Biochemist: The target is the bacterial copper-sensing transcriptional repressor CsoR: MDSKIVHSPKHKDTLKLIKIAEGHLVGIEKMIESDRYCIDISKQILALIAILKKANTEILKRHLETCVKSAAKGENFDEKIKELESIIEYLSKGRD

The starting binder is an antibody Fv: VH: QVQLQESGPGLVKPSQTLSLTCSFSGFSISDSVDFYGWIRQPSGKGLEWLAYILLDIAINYNPSLKSRLTISKDTSKNQVSLKITSVTAADTAVYFCARSEPYLFEYWGQGTLVTVSS VL: DIQMTQSTSSLSASVGDRVTITCRASQRIRKHVAWYQQKPGKAVKLLIYYSYFLESGVPSRFSGSGSGTDYTLTISSLQQEDFATYFCQQSYGFTWTFGQGTKLEIK

Where do they meet?

Structural biologist: On a mostly helical surface. All structures and binding outcomes here are computational estimates, and none has been measured. Numbering runs sequentially along each chain; I mark binder residues VH or VL, and unmarked residues are the target's. VL lies mainly along Lys12 to Met31, while VH covers Lys43 to Lys54 and also reaches Leu17 and Ile20.

Biochemist: Is VH p.Ala58Leu + VH p.Asn60Gly likely to be harmful to binding?

Structural biologist: Yes, it is predicted to be very harmful. In the starting design, VH Ala58 rests against Gln44 and VH Asn60 hydrogen-bonds to it. The mutant has no reliable placement on the target, so I can only infer that leucine crowds this spot, or that glycine costs the bond and loosens CDR-H2. The starting design remains the running best.

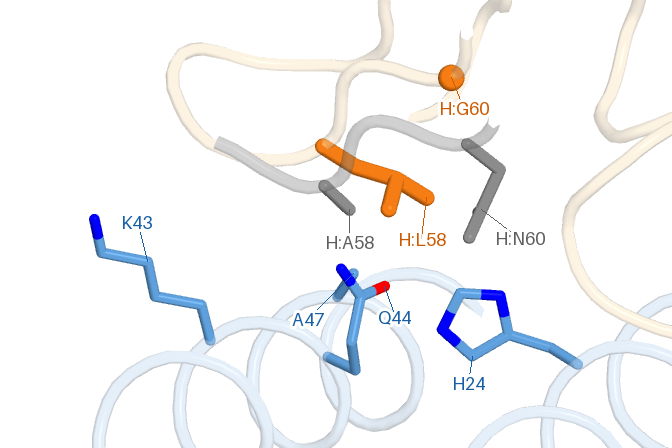
VH p.Ala58Leu + VH p.Asn60Gly near Lys43, Gln44 and Ala47, with old side chains gray, new ones orange and target residues blue. Each close-up shows one of several predicted models, with close polar atoms joined by dashes; the text counts only contacts that most of the models share.

Biochemist: Say whether VH p.Ile57Ala + VL p.Phe94Leu hurts or helps binding.

Structural biologist: Neither, by the prediction, so it is not kept. At VH 57, alanine still touches Lys43 but no longer reaches Leu46. At VL 94, leucine retains the ring's contacts with His24, Gly27, Met31 and Gln44, giving up Ile28. VH Ala58 also slips off Gln44. Apparently this much packing can be spared.

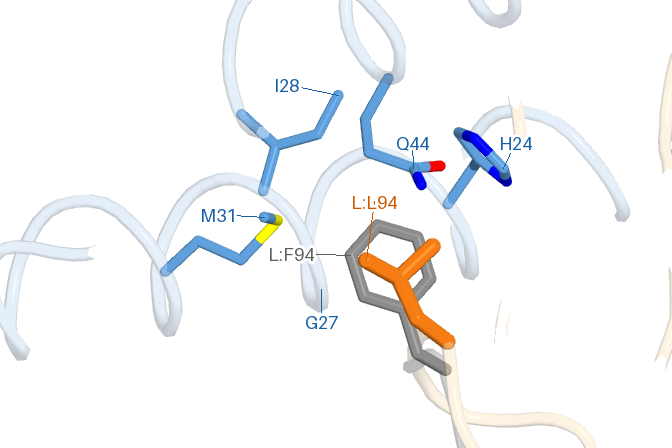
VL p.Phe94Leu among target His24, Gly27, Ile28, Met31 and Gln44.

Biochemist: Is complex formation favoured or disfavoured by VH p.Val33Thr + VH p.Tyr103His?

Structural biologist: Favoured in the model, making this the running best. VH Tyr103 only grazes Lys16 and Ile20, whereas the smaller histidine settles against Ile20, Gly23 and His24 and hydrogen-bonds to His24. VH Glu101 gains a salt bridge to Lys54, and both it and VH Pro102 now meet Ile20.

There are costs. VH Val33 lies against Ala50, Ile51 and Lys54, but threonine merely brushes Lys54. VH Phe35 leaves Ile20, and VH Ala58 and VH Ile59 lose their hold on Gln44. A better-seated CDR-H3 plausibly outweighs these losses, though the mutations cannot be judged separately.

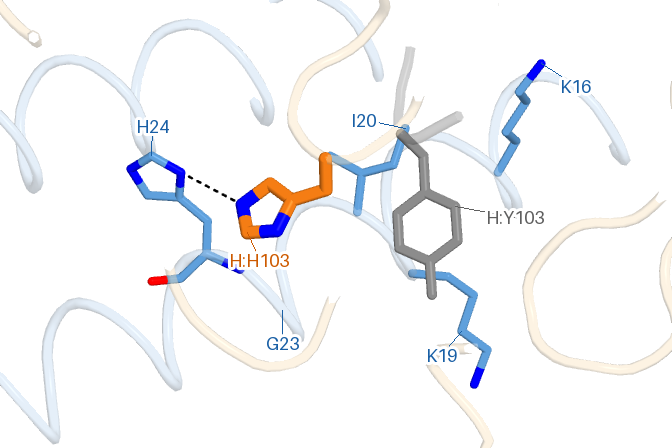
VH p.Tyr103His beside target Lys16, Ile20, Gly23 and His24.

Biochemist: Is VH p.Leu54Ile + VL p.Phe94Ala neutral as far as binding goes?

Structural biologist: No, it is predicted to be detrimental, and is dropped. Either side chain at VH 54 sits on Ala47. But alanine at VL 94 touches only Gly27, abandoning His24, Ile28, Met31 and Gln44, and the backbone hydrogen bond from VL Gly93 to Gly23 disappears. A methyl group is probably too small to fill the space over Gly27.

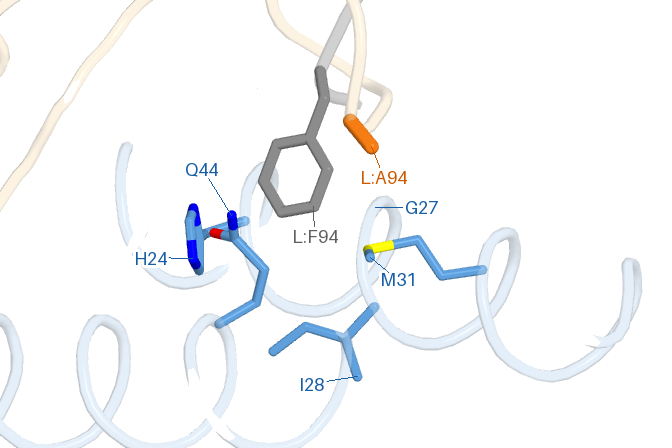
VL p.Phe94Ala with target His24, Gly27, Ile28, Met31 and Gln44.

Biochemist: Would VH p.Leu54Val + VL p.Tyr52Ile help or hurt the interaction?

Structural biologist: Neither, really, as computed, and the running best stands. The shorter valine at VH 54 hardly reaches Ala47, while VH Ala58 picks up Lys43. VL 52 trades tyrosine's contact with Val6 for a glancing one with Ile5. Neither original contact looks essential.

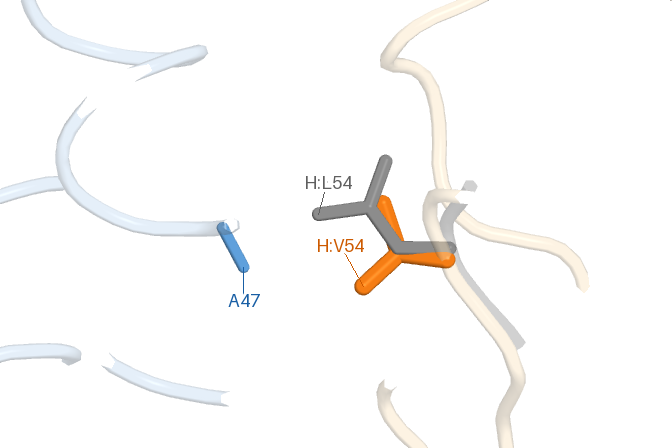
VH p.Leu54Val opposite target Ala47.

Biochemist: Is VH p.Ala58Gln + VL p.Tyr49Asp likely to harm binding?

Structural biologist: Yes, the predicted harm is large, so it is discarded. Beforehand, VH Ala58 sits just within reach of Lys43, Gln44 and Ala47, and the framework residue VL Tyr49 lies against Lys16. The mutant yields no trustworthy complex to inspect. Glutamine may be too bulky, and aspartate, despite complementing lysine's charge, may be a poor substitute for an aromatic surface.

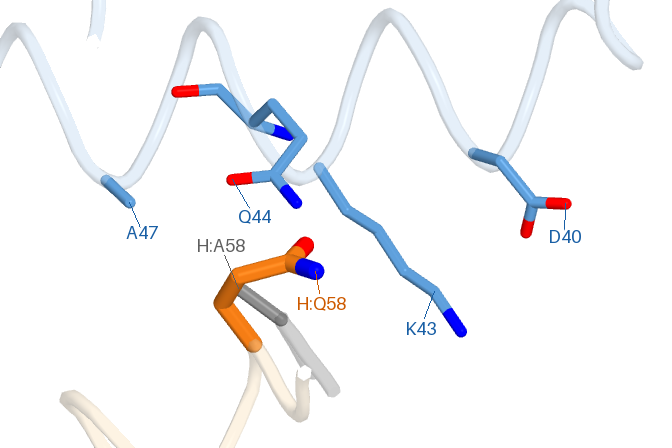
VH p.Ala58Gln near target Asp40, Lys43, Gln44 and Ala47.

Biochemist: Does VH p.Leu54Ile + VL p.Phe53Met hurt or help binding?

Structural biologist: It helps, according to the prediction, and becomes the running best. VH 54 stays on Ala47 and VL 53 stays on Leu15, so the contacts don't explain the gain. Flexible methionine might fit Leu15 more comfortably than a rigid ring, but that is conjecture.

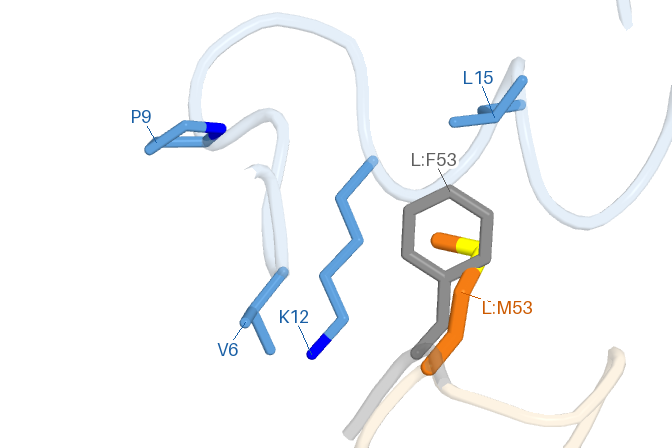
VL p.Phe53Met beside target Val6, Pro9, Lys12 and Leu15.

Biochemist: Is complex formation favoured or disfavoured by VH p.Glu106Trp + VL p.Tyr52Ala?

Structural biologist: Disfavoured in the model, so neither mutation stays. VH Glu106 in CDR-H3 forms a salt bridge with Lys16, while tryptophan finds no lasting partner. VL 52 goes from skimming Val6 to touching Ser3. The lost charge pair seems the likelier cause.

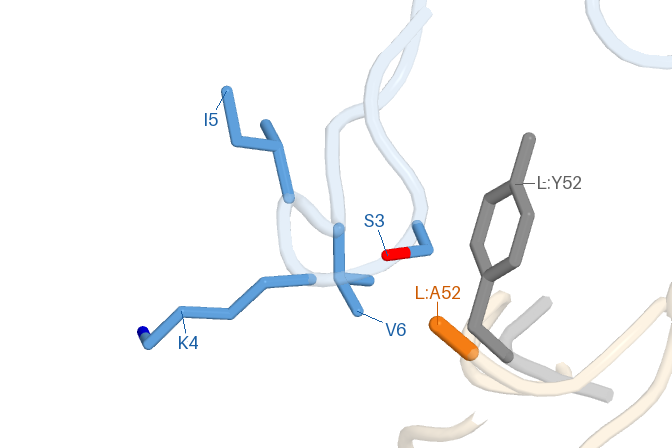
VL p.Tyr52Ala alongside target Ser3, Lys4, Ile5 and Val6.

Biochemist: Is VH p.Ile54Tyr + VL p.Leu54Tyr a neutral change?

Structural biologist: Yes, predicted binding is about the same, and the running best is unchanged. Tyrosine at VH 54 keeps Ala47 and adds Ile51, but neighbouring VH Leu55 loses Ala50, perhaps an even trade. VL 54 hydrogen-bonds to Lys12 through its backbone, and that bond survives the side-chain swap.

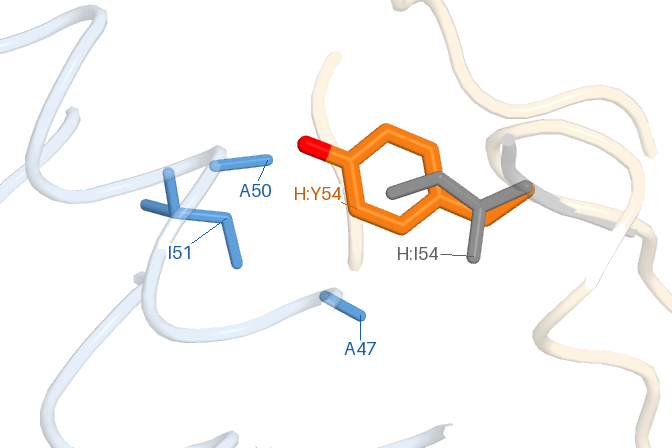
VH p.Ile54Tyr facing target Ala47, Ala50 and Ile51.

Biochemist: Would VH p.Asn60Tyr + VL p.Tyr92Pro help or hurt?

Structural biologist: It is expected to hurt badly, and is set aside. VH Asn60 is only lightly in touch with Gln44 here, and tyrosine just skims Gln44 and Arg36. VL Tyr92 covers Val26 and Lys30, whereas proline keeps only Val26, and VL Tyr50 loses its hydrogen bond to Lys19. Proline's constrained backbone may distort CDR-L3, though either mutation could contribute.

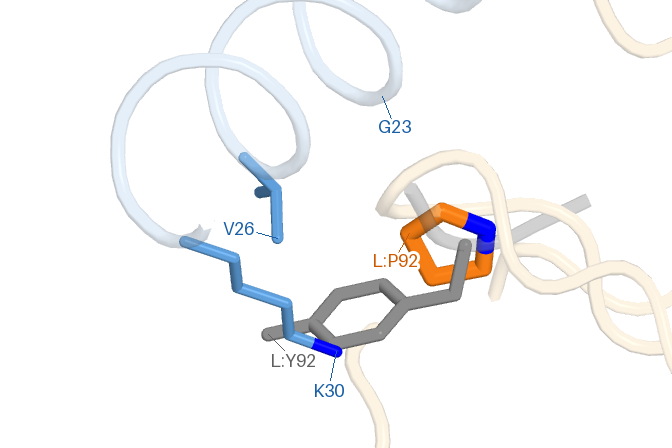
VL p.Tyr92Pro near target Gly23, Val26 and Lys30.

Biochemist: Is VH p.Pro102Thr + VL p.Tyr92Met likely to be harmful?

Structural biologist: Yes, predicted binding weakens, so it is not kept. VH Pro102 spans Ile20 and Ile51, while threonine meets Lys16 and Ile20. On either side, VH Glu101 loses Ile20 and its salt bridge to Lys54, and VH His103 loses its bond to His24. Methionine at VL 92 holds Val26 but misses Lys30. VH Phe35 regains Ile20 and VH Asn60 its bond to Gln44, evidently without making up the difference. I suspect VH Pro102 braces CDR-H3.

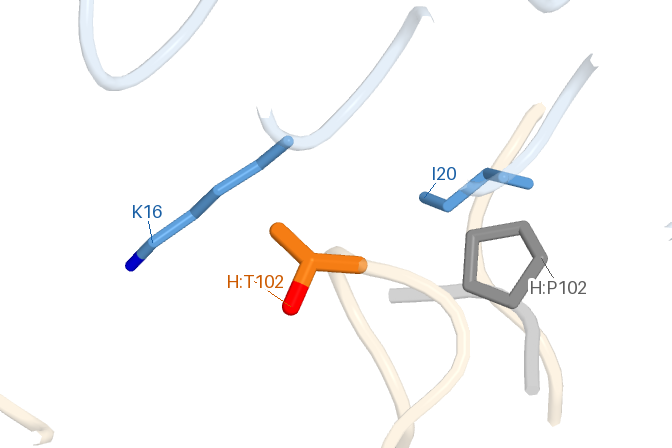
VH p.Pro102Thr near target Lys16 and Ile20, with the old binder overlaid on the new pose.

Biochemist: Say whether VH p.Leu104Phe + VL p.Phe94Thr hurts or helps.

Structural biologist: It hurts predicted binding severely, and is dropped. In the running best, VH Leu104 lies on Ile20 and VL Phe94 covers the patch around Gly27. No dependable binding arrangement emerges for the mutant. The added ring might crowd Ile20, or small, polar threonine might leave that patch underfilled.

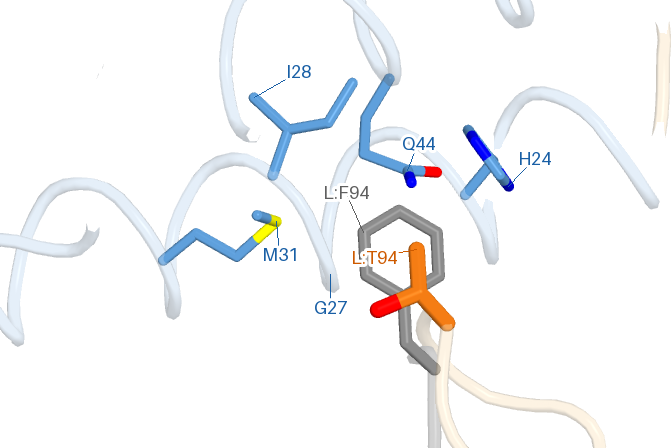
VL p.Phe94Thr amid target His24, Gly27, Ile28, Met31 and Gln44.

Biochemist: Does VH p.Ile29Lys + VL p.Phe94Leu favour or disfavour complex formation?

Structural biologist: It favours it in the model, and is now the running best. Neither residue at VH 29 makes a persistent target contact. Leucine at VL 94 keeps His24, Gly27 and Gln44 but releases Ile28 and Met31. Elsewhere, VH Tyr52 gains a hydrogen bond to Gln44, VH Ala58 returns to that residue, and VH Thr33 meets Ile51. VH Asp34 loses a salt bridge to Lys54, and VH Pro102 leaves Ile20. The benefit may come from VH settling differently; since the same leucine appears in an earlier neutral mutant, I cannot credit it alone.

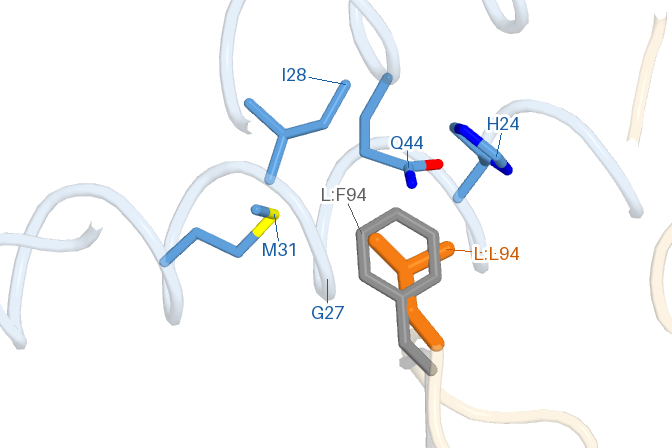
VL p.Phe94Leu shown with target His24, Gly27, Ile28, Met31 and Gln44.

Biochemist: Is VH p.Ser100Gly + VL p.Lys31Arg neutral for binding?

Structural biologist: No, it is computed to be beneficial, and takes over as the running best. Neither position steadily engages the target before or after, although VL His32, next to the new arginine, gains contact with Lys19. The effect may be indirect, perhaps through loop shape, but the contacts say little.

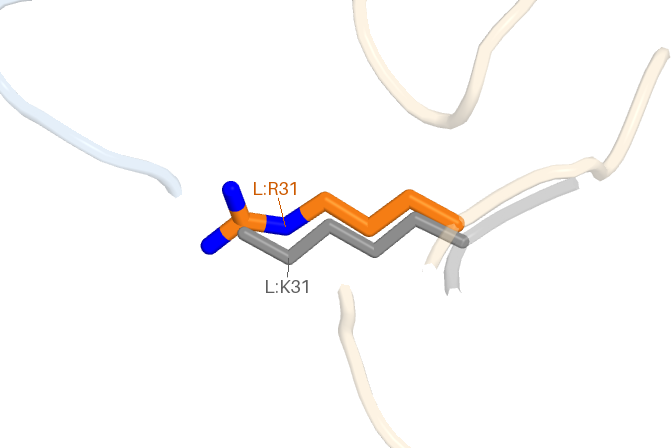
VL p.Lys31Arg, with no target residue near enough to draw.

Biochemist: Would VH p.Ser32Pro + VL p.Arg30Ser help or hurt the interaction?

Structural biologist: Neither, by the prediction, so it is not carried forward. VH Ser32 only brushes Ala50 and Lys54, while proline rests against Lys54. Serine at VL 30 forfeits arginine's salt bridge to Glu22, VL His32 loses Lys19 and its hydrogen bond to Glu22, and VH Glu101 stops packing against Lys54. Either proline compensates or those interactions matter less than they appear to.

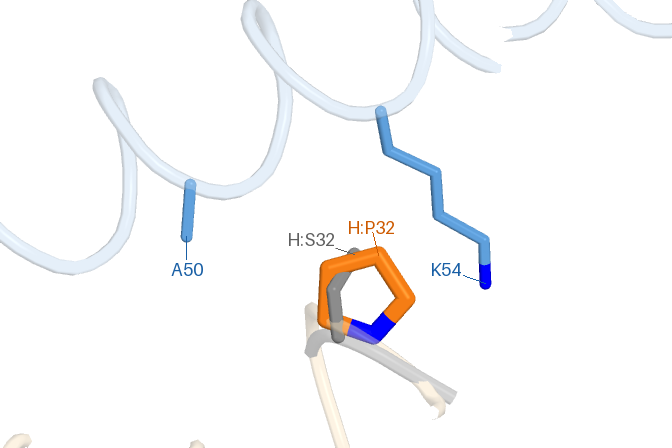
VH p.Ser32Pro beside target Ala50 and Lys54.

Biochemist: Is VH p.Pro102Thr + VL p.Met53Ser likely to harm binding?

Structural biologist: Yes, harm is predicted, and the running best stands. Threonine keeps proline's contact with Ile51, but serine exchanges methionine's packing against Lys12 and Leu15 for a hydrogen bond to Lys19. VH Tyr52 and VH Ile59 lose their bonds to Gln44, and VH Glu101 its packing against Lys54, while VL Leu94 gains Met31. Lost nonpolar contact and a looser CDR-H3 are both plausible causes.

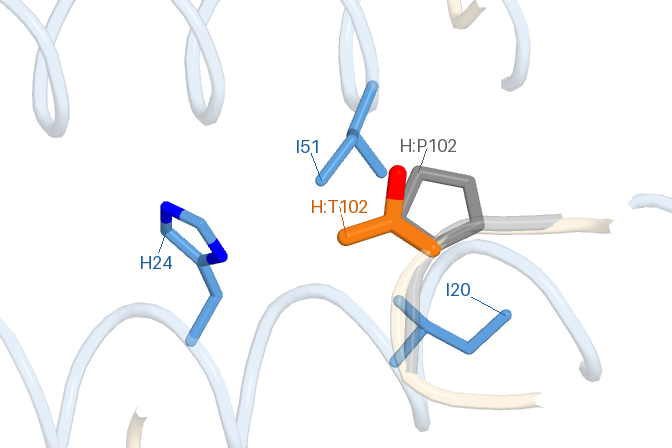
VH p.Pro102Thr among target Ile20, His24 and Ile51.

Biochemist: Does VH p.Thr33Trp + VH p.His103Asn hurt or help?

Structural biologist: It hurts greatly in the prediction, and is discarded. Tryptophan covers Ala50, Ile51 and Lys54 as VH Thr33 now does, but lacks its hydrogen bond to Lys54. Asparagine touches Ile20 and bonds to its backbone, giving up histidine's hold on Gly23 and His24. VH Asp31 loses its salt bridge to Lys54, VH Glu101 its packing there, and VH Tyr52 its bond to Gln44. New contacts with Leu46, Met31 and Gln44 do not rescue it, which suggests that the polar partners of Lys54 and His24 matter.

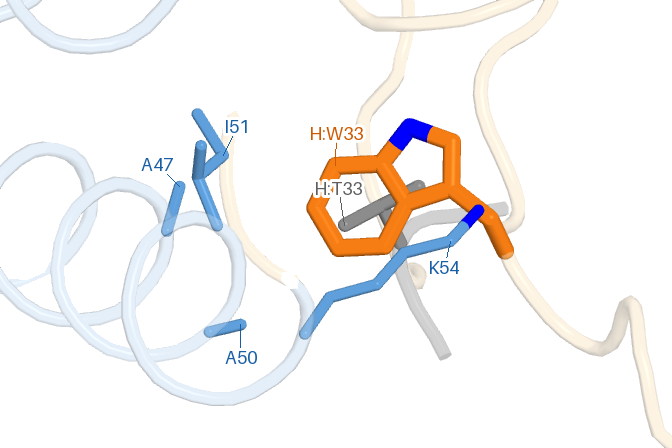
VH p.Thr33Trp facing target Ala47, Ala50, Ile51 and Lys54.

Biochemist: Which design is best overall?

Structural biologist: The one carrying VH p.Ile29Lys + VH p.Val33Thr + VH p.Leu54Ile + VH p.Ser100Gly + VH p.Tyr103His + VL p.Lys31Arg + VL p.Phe53Met + VL p.Phe94Leu. Its predicted binding is far better than the starting design's, and its interface is modelled with confidence.

Its sequence is: VH: QVQLQESGPGLVKPSQTLSLTCSFSGFSKSDSTDFYGWIRQPSGKGLEWLAYIILDIAINYNPSLKSRLTISKDTSKNQVSLKITSVTAADTAVYFCARGEPHLFEYWGQGTLVTVSS VL: DIQMTQSTSSLSASVGDRVTITCRASQRIRRHVAWYQQKPGKAVKLLIYYSYMLESGVPSRFSGSGSGTDYTLTISSLQQEDFATYFCQQSYGLTWTFGQGTKLEIK

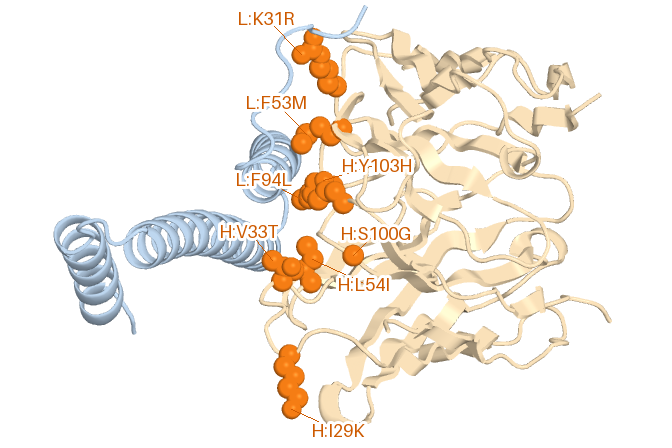
The whole final complex, with the target pale blue, the binder pale orange and side chains that differ from the start as orange spheres.

Biochemist: So what does this target want from a binder?

Structural biologist: The predictions favour a CDR-H3 fitted around Ile20, with histidine at VH 103 bonding to His24, proline at VH 102 against Ile51 and leucine at VH 104 on Ile20. They also favour acidic partners for the flanking lysines: VH Asp31 and VH Glu101 for Lys54, supported by the small, polar VH Thr33, and VH Glu106 and VL Glu55 for Lys16.

In VL, the preferred pattern is a sizeable hydrophobic residue at 94, leucine or phenylalanine, over Gly27; a nonpolar one such as methionine at 53 against Leu15; and tyrosines at 49, 50 and 92. In CDR-H2, it is a small residue at VH 58 with hydrogen bonds to Gln44 nearby, while VH 54 accepts several hydrophobic shapes.

Because the mutations come in pairs, individual blame remains an inference. Still, the predictions argue against enlarging VH 58, replacing VH Asn60, VH Pro102 or VL Tyr92, shrinking VL 94 to alanine or threonine, and stripping Lys16, His24 or Lys54 of their polar partners.